# Editing a minibinder against a bacterial restriction endonuclease subunit R

The target is bacterial restriction endonuclease subunit R, or possibly one domain of it.

Target sequence: MNLADILKDSNYKLSQFTAAEIEQLEQSITLKATKSGEVPYIVCLVRQKAIKLTPEEAIRQLYLQALNKRLHYPLSRIEVEYGVNFGREVKRADIVVMDKDRPNTVYMLVELKKPKLKDGKDQLRSYCNATGAPNY

Starting binder: QRLMEIKEIEVAPIPNRPDRAVAKLVISAPGDDDEDNYVPIYLYMSKEDAEKALKDREEAYKYLFKQ

Modelled complex:
Amino acid sequence: MNLADILKDSNYKLSQFTAAEIEQLEQSITLKATKSGEVPYIVCLVRQKAIKLTPEEAIRQLYLQALNKRLHYPLSRIEVEYGVNFGREVKRADIVVMDKDRPNTVYMLVELKKPKLKDGKDQLRSYCNATGAPNY
Amino acid sequence: QRLMEIKEIEVAPIPNRPDRAVAKLVISAPGDDDEDNYVPIYLYMSKEDAEKALKDREEAYKYLFKQ
């Protein structure tokens, strides 16, 4: 089973990733037999446990791989579904990279967007408020 | 250097942190103009580094590989 089949009928695309990166992740896919057929699974690079490879998870794993292998961030600095304070609210960022010297401080946020990302100043200002935590 | 293409950079200050900023970088595969494939990333950096990245796209690329 390849990643293109997993993303079939989703709005996620593979164009952000190289063929080598796609093939590398595909080599880690396992199939779990169920009564309705085979379901793809992968060991999450960060969570270190088997997860069902939904379209969103496939894209997340590709980004985790790219952050680690292409951009050279160690997996120990990467978190997923990380809680970030928005003043009185906590929202979960899809992926964060923690600061090299300050392990409880966020350096980078990556959002796994659906196609047709709405990009506005309100979202940027929201992440500015999230970085108002004491360690910034 | 051709690992990704930065399509857009936007910078905003962090409240109560005048020396800090957040840079929003919209990235894609090199040469990919399909906005459905664009991904936002948000970098927390000094205001000085954010201003450099805004003025010179090469400085933004260098920042991504700095840590």
């Amino acid at each position: 089973m390849n990643l293109a089949d997993i993303l079939k009928d989703s709005n996620y695309k593979l164009s952000q990733f190289t063929a080598a990166e796609i093939e590398q992740l595909e080599q880690s896919i396992t199939l779990k037999a169920t009564k309705s057929g085979e379901v793809p699974y992968i060991v999450c690079l960060v969570r270190q446990k088997a997860i069902k490879l939904t379209p969103e998870e496939a894209i997340r794993q590709l980004y985790l791989q790219a952050l680690n292998k292409r951009l050279h961030y160690p997996l120990s600095r990467i978190e997923v579904e990380y809680g970030v304070n928005f003043g009185r609210e906590v929202k979960r960022a899809d992926i964060v990279v923690m600061d090299k010297d300050r392990p409880n401080t966020v350096y980078m946020l990556v959002e796994l967007k659906k196609p047709k990302l709405k990009d506005g100043k309100d979202q940027l200002r929201s992440y500015c408020n999230a970085t108002g935590a004491p360690n910034y | 250097q051709r690992l990704m293409e930065i399509k857009e950079i936007e910078v905003a200050p962090i409240p109560n942190r005048p020396d800090r900023a957040v840079a929003k970088l919209v990235i894609s595969a090199p040469g990919d103009d399909d906005e459905d494939n664009y991904v936002p990333i948000y970098l927390y950096m000094s205001k000085e580094d954010a201003e450099k990245a805004l003025k010179d796209r090469e400085e933004a690329y260098k920042y991504l590989f700095k840590q």

None of these binders has been made or tested; all structures and outcomes are computed.

## Trial 1: M4L + V39Y

In the starting binder, our baseline, loop residue M4 rests on target L71 and strand residue V39 on target Y63. What does M4L + V39Y do to predicted binding?

Result: It weakens it greatly, and no reliable pose emerges. Tyrosine may be too bulky here, but neither edit is isolated.

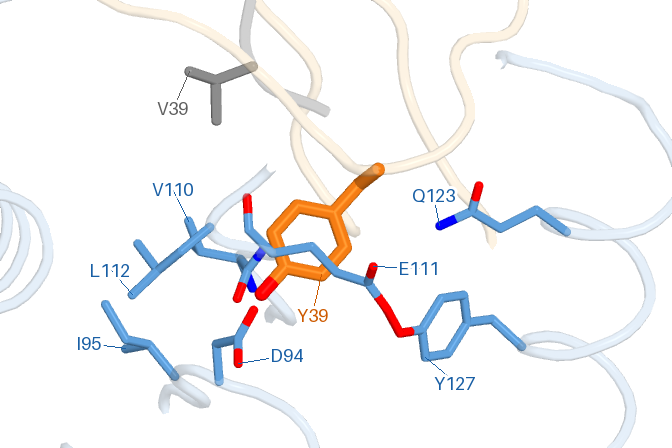
V39Y overlaid on the baseline pose near target V110, E111 and L112, with the old side chain gray, the new orange and target residues blue. Each close-up shows one of several predicted models, with close polar atoms joined by dashes; the description keeps to bonds found in a majority of the models.

## Trial 2: V39L + Q67Y

Binder V39 touches target Y63, while loop residue Q67 hydrogen-bonds to target R77 and D99 and lies against K100 and Y107. Does V39L + Q67Y raise, lower or preserve predicted binding?

Result: It lowers it. Binder L39 still meets Y63, but Y67 loses K100 and glutamine's side-chain hydrogen bonds, a possible cost.

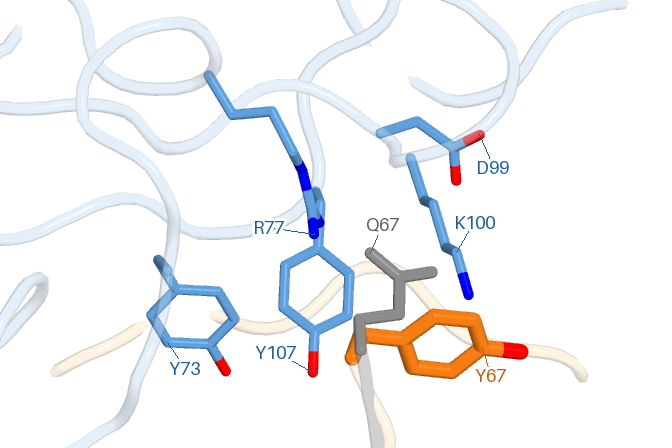
Q67Y with target R77, D99, K100 and Y107.

## Trial 3: S28N

Binder S28, on the second strand, grazes target Q16. Is predicted binding tighter or looser after S28N?

Result: Looser. Asparagine finds no lasting partner, and binder N37 leaves target K13. The larger side chain may disturb the adjoining loop.

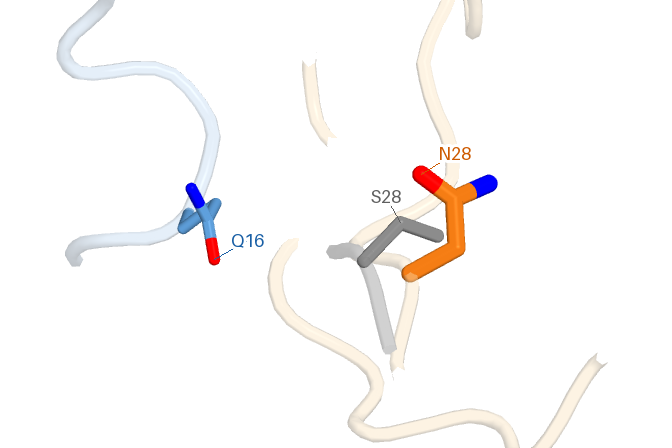
S28N with target Q16.

## Trial 4: L43S

Binder L43, on the third strand, sits against target Y107 and M108. What is L43S expected to do to binding?

Result: It weakens it sharply, leaving no dependable pose. Small, polar serine probably cannot cover this hydrophobic patch.

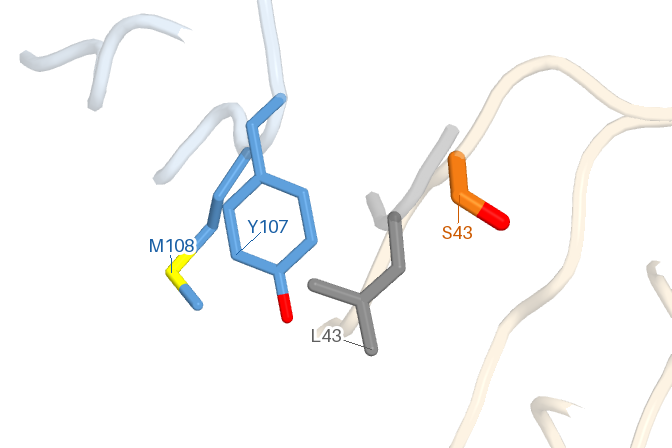
L43S overlaid on the baseline pose with target Y107 and M108.

## Trial 5: K24M

Binder K24, on the second strand, leans on L124 in a target helix. Does K24M raise, lower or preserve modelled affinity?

Result: It raises it, and K24M enters the baseline. Methionine keeps L124 and adds target G120. An uncharged chain likely suits the surface that glycine leaves open.

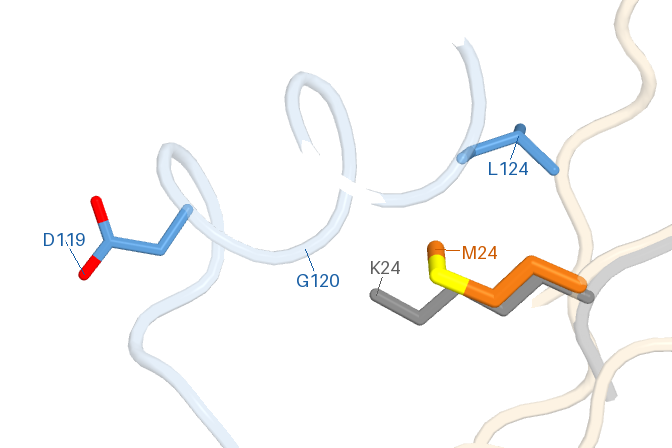
K24M with target D119, G120 and L124.

## Trial 6: V39A

In this baseline, binder V39 only brushes target Q16, Y63, V110, E111 and K114. Should we expect tighter or looser binding after V39A?

Result: Looser. Alanine retains only faint contact with Q16 and Y63, so it probably underfills the site.

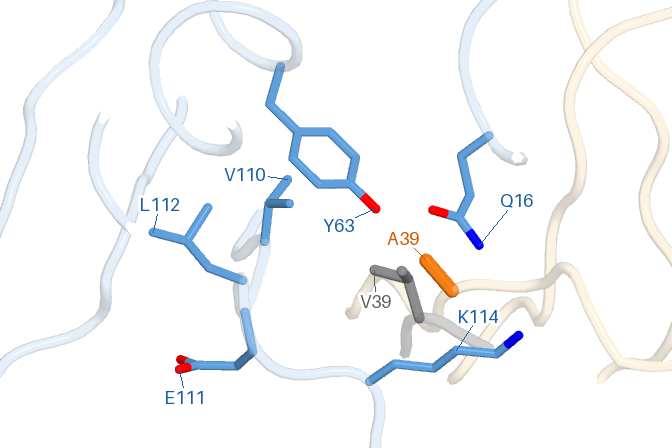
V39A with target Q16, Y63, V110, E111 and K114.

## Trial 7: Y44S

Binder Y44, on the third strand, touches target V106 and Y136, pairs backbones with Y107 and hydrogen-bonds to the Y127 backbone. What does Y44S do to computed binding?

Result: It weakens it. Serine keeps only the backbone pairing. Binder I14 now reaches target G132, but that apparently cannot replace the ring and its far-reaching hydroxyl.

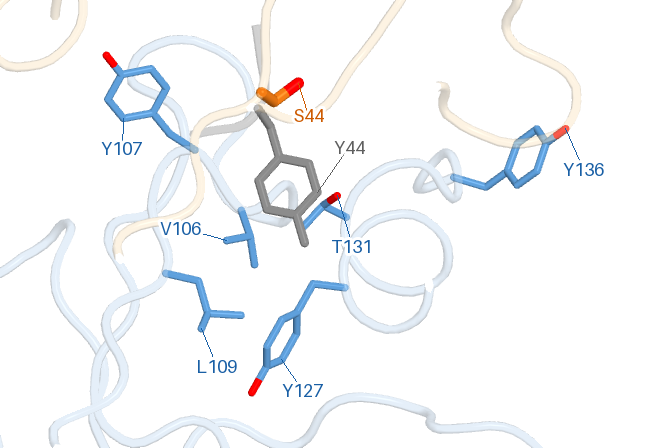
Y44S with target V106, Y107, Y127 and Y136.

## Trial 8: E35V

Binder E35, in a loop, skims target K114. Does E35V raise, lower or preserve predicted binding?

Result: It lowers it. Valine skims K114 too, so the contacts offer no explanation. Losing a negative charge near lysine might matter.

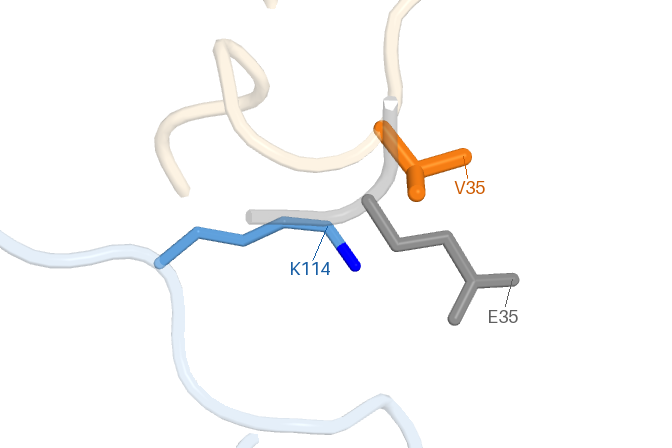
E35V with target K114.

## Trial 9: E10G

Binder E10, on the first strand, lies against target K121 and L124 and forms a salt bridge with K121. Is modelled binding tighter or looser after E10G?

Result: Much looser. Glycine scarcely reaches L124, and binder Y44 loses target Y136. The edit removes charge and packing, and may also destabilize the strand.

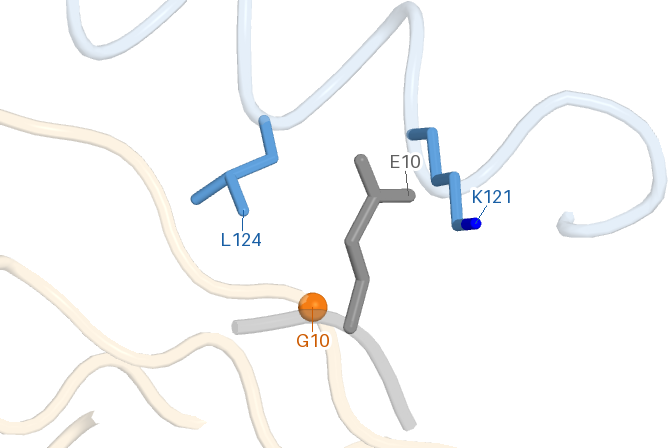
E10G with target K121 and L124.

## Trial 10: K66M + Q67M

At the binder's tail, K66 lightly touches target Y73 and Y107, while Q67 hydrogen-bonds to target R77 and rests on K100. What does K66M + Q67M do to predicted binding?

Result: It weakens it. Binder M66 has no stable contact, M67 only grazes Y73 and R77, and binder Y63 loses its hydrogen bond to target Y107. Lost polar contacts may be responsible, though the edits cannot be separated.

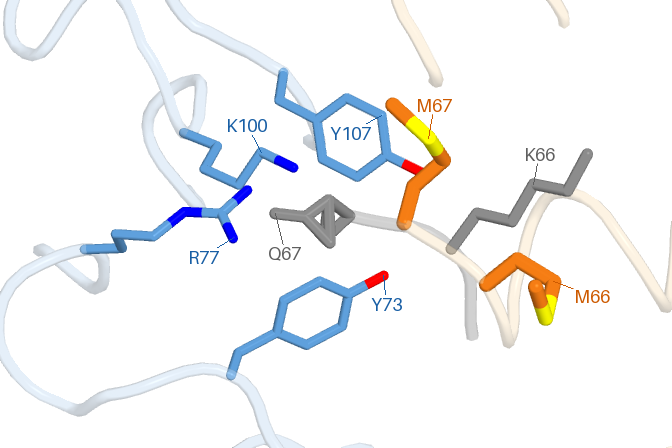
K66M + Q67M with target Y73, R77, K100 and Y107.

## Trial 11: I41L + Q67A

Binder I41, on the third strand, covers target M108 and V110, while Q67 meets target R77 and K100. Does I41L + Q67A raise, lower or preserve expected affinity?

Result: It lowers it. Leucine keeps V110 but loses M108. Alanine touches target Y107 and holds R77 through its backbone, but loses K100. Either change could be responsible.

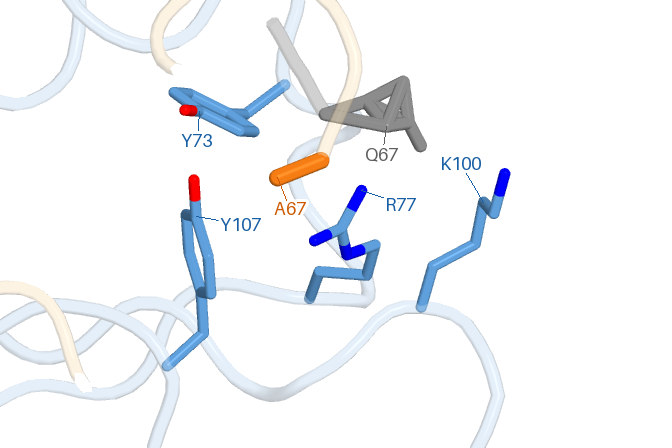
Q67A with target Y73, R77, K100 and Y107.

## Trial 12: V39T + Q67S

Binder V39 makes only light contacts, including target Q16 and Y63, while Q67 engages target R77 and K100. Is predicted binding tighter or looser after V39T + Q67S?

Result: Tighter, and both edits join the baseline. Threonine lies against Y63 and hydrogen-bonds to it and Q16, plausibly because it adds a hydroxyl within valine's shape. Serine shifts to target H72 and Y73, and binder Y38 gains target P115. Neither edit can take sole credit.

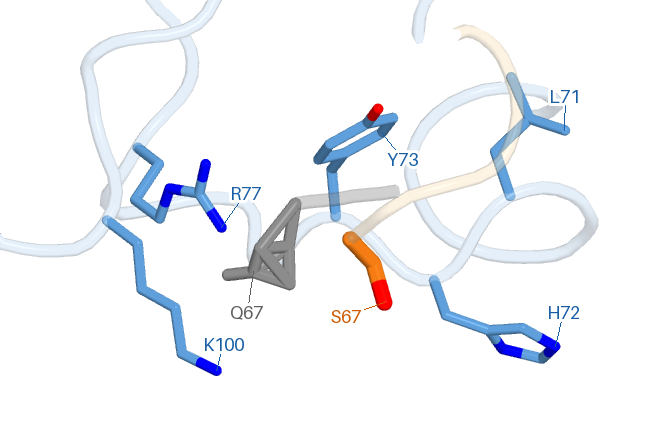
Q67S with target H72, Y73, R77 and K100.

## Trial 13: F65L

Binder F65, in the second helix, rests on target L71. What does F65L do to modelled binding?

Result: Nothing notable, and the baseline keeps F65. Leucine only brushes L71 and Y73. Binder Y38 leaves target P115 but, along with P40, gains K114, which may compensate.

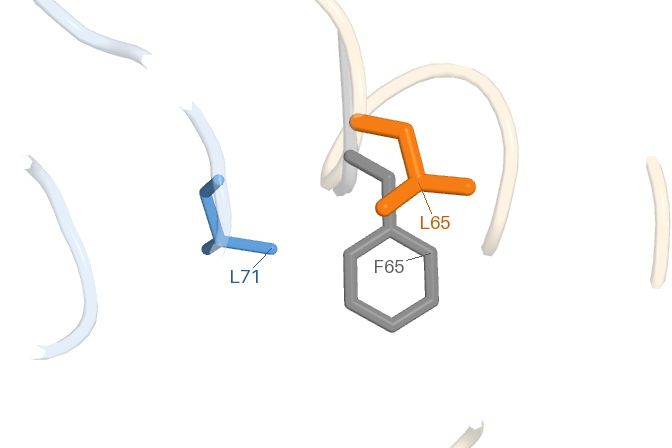
F65L with target L71.

## Trial 14: P40Y

Binder P40, on the third strand, shares a backbone hydrogen bond with target E111. Does P40Y raise, lower or preserve predicted binding?

Result: It raises it greatly, and P40Y enters the baseline. Tyrosine keeps that bond and spreads over target K114, L117 and G120, while binder Y42 gains E111. The newly covered surface likely outweighs binder Y38's lost contacts with target P115 and K116.

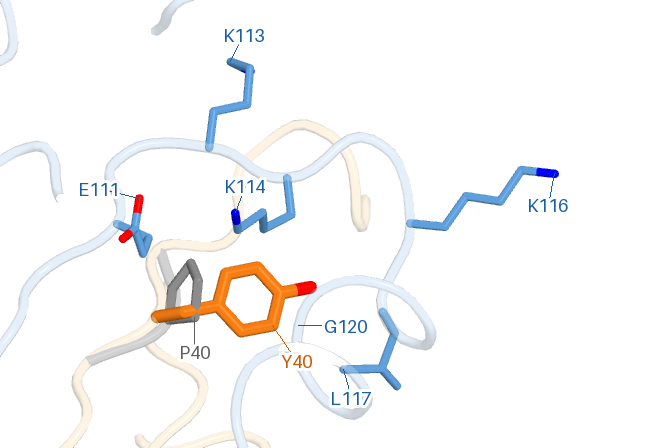
P40Y with target E111, K114, L117 and G120.

## Trial 15: Y40D

Binder Y40 pairs with the target E111 backbone and covers K114, L117 and G120. Is computed binding tighter or looser after Y40D?

Result: Far looser, with no trustworthy pose. Aspartate probably forfeits the ring's packing while placing a negative charge near E111 and hydrophobic L117.

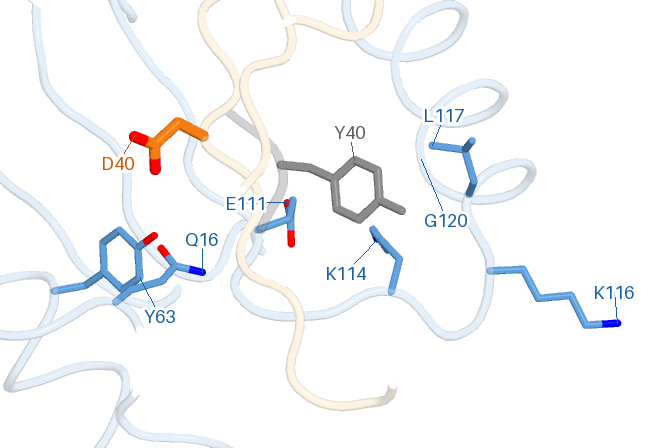
Y40D overlaid on the baseline pose with target E111, K114, L117 and G120.

## Trial 16: P15S

Binder P15, in a loop, touches target C128. What is P15S expected to do to binding?

Result: Very little, and the baseline keeps P15. Serine hydrogen-bonds to the C128 backbone and target N129, while binder R20 loses target Y136. Gains and losses seem to balance.

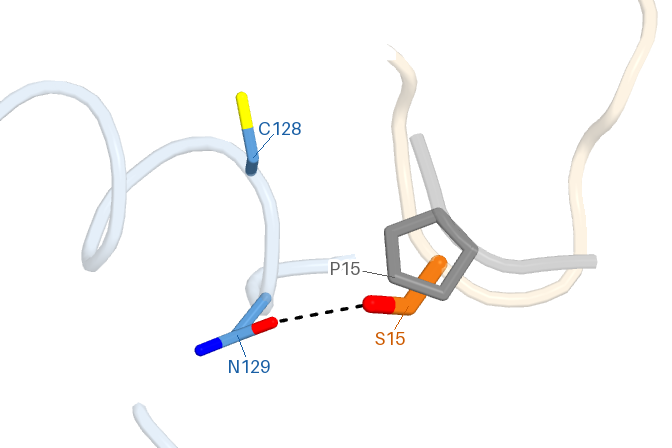
P15S with target C128 and N129.

## Trial 17: E8V

Binder E8, on the first strand, forms a salt bridge with target K121. Does E8V raise, lower or preserve predicted binding?

Result: It lowers it sharply. Valine makes no lasting contact, binder Y40 loses target G120, and S67 loses its hydrogen bond to target H72. The salt bridge may help position the whole sheet.

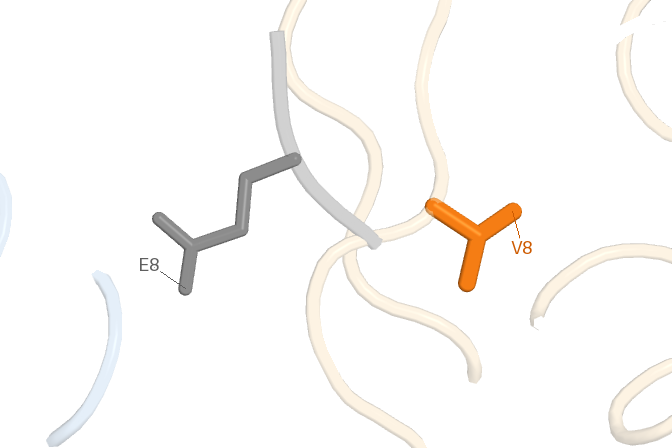
E8V with the baseline overlaid on the variant's pose, with no target residue near enough to draw.

## The design and its target

The best design comes from trial 14 and carries K24M + V39T + P40Y + Q67S. It is predicted to bind far better than the start, with a confidently modelled interface.

Final binder: QRLMEIKEIEVAPIPNRPDRAVAMLVISAPGDDDEDNYTYIYLYMSKEDAEKALKDREEAYKYLFKS

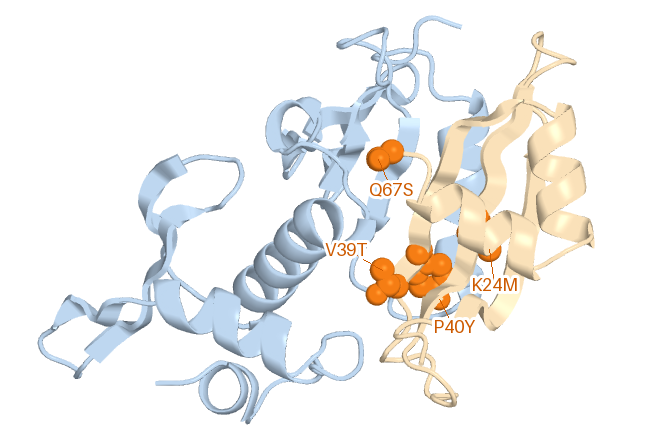
The final complex, with the target pale blue, the binder pale orange and the changed side chains as orange spheres.

The predictions favor a binder strand that extends the target's sheet, with binder Y40, Y42 and Y44 pairing backbones with target E111, L109 and Y107. That strand needs substantial side chains: an aromatic ring at 40 over target K114, L117 and G120, hydrophobic residues at 41 and 43 against target Y107, M108 and V110, and tyrosine at 44 reaching target V106 and Y127.

Along the target helix, they favor methionine at binder 24 against G120 and L124, with glutamates at binder 8 and 10, which in the final design bridge to target K121 and R125. Threonine at binder 39 and serine at 67 are favored as a pair, offering small hydrogen-bonding groups to target Q16, Y63 and H72. Binder positions 15 and 65 tolerate the alternatives tried.

The predictions argue against serine at binder 43 or 44, aspartate at 40, alanine at 39, asparagine at 28, and removing the glutamates at 8, 10 or 35. Larger residues at 39 also look unpromising, though they appear only alongside other edits.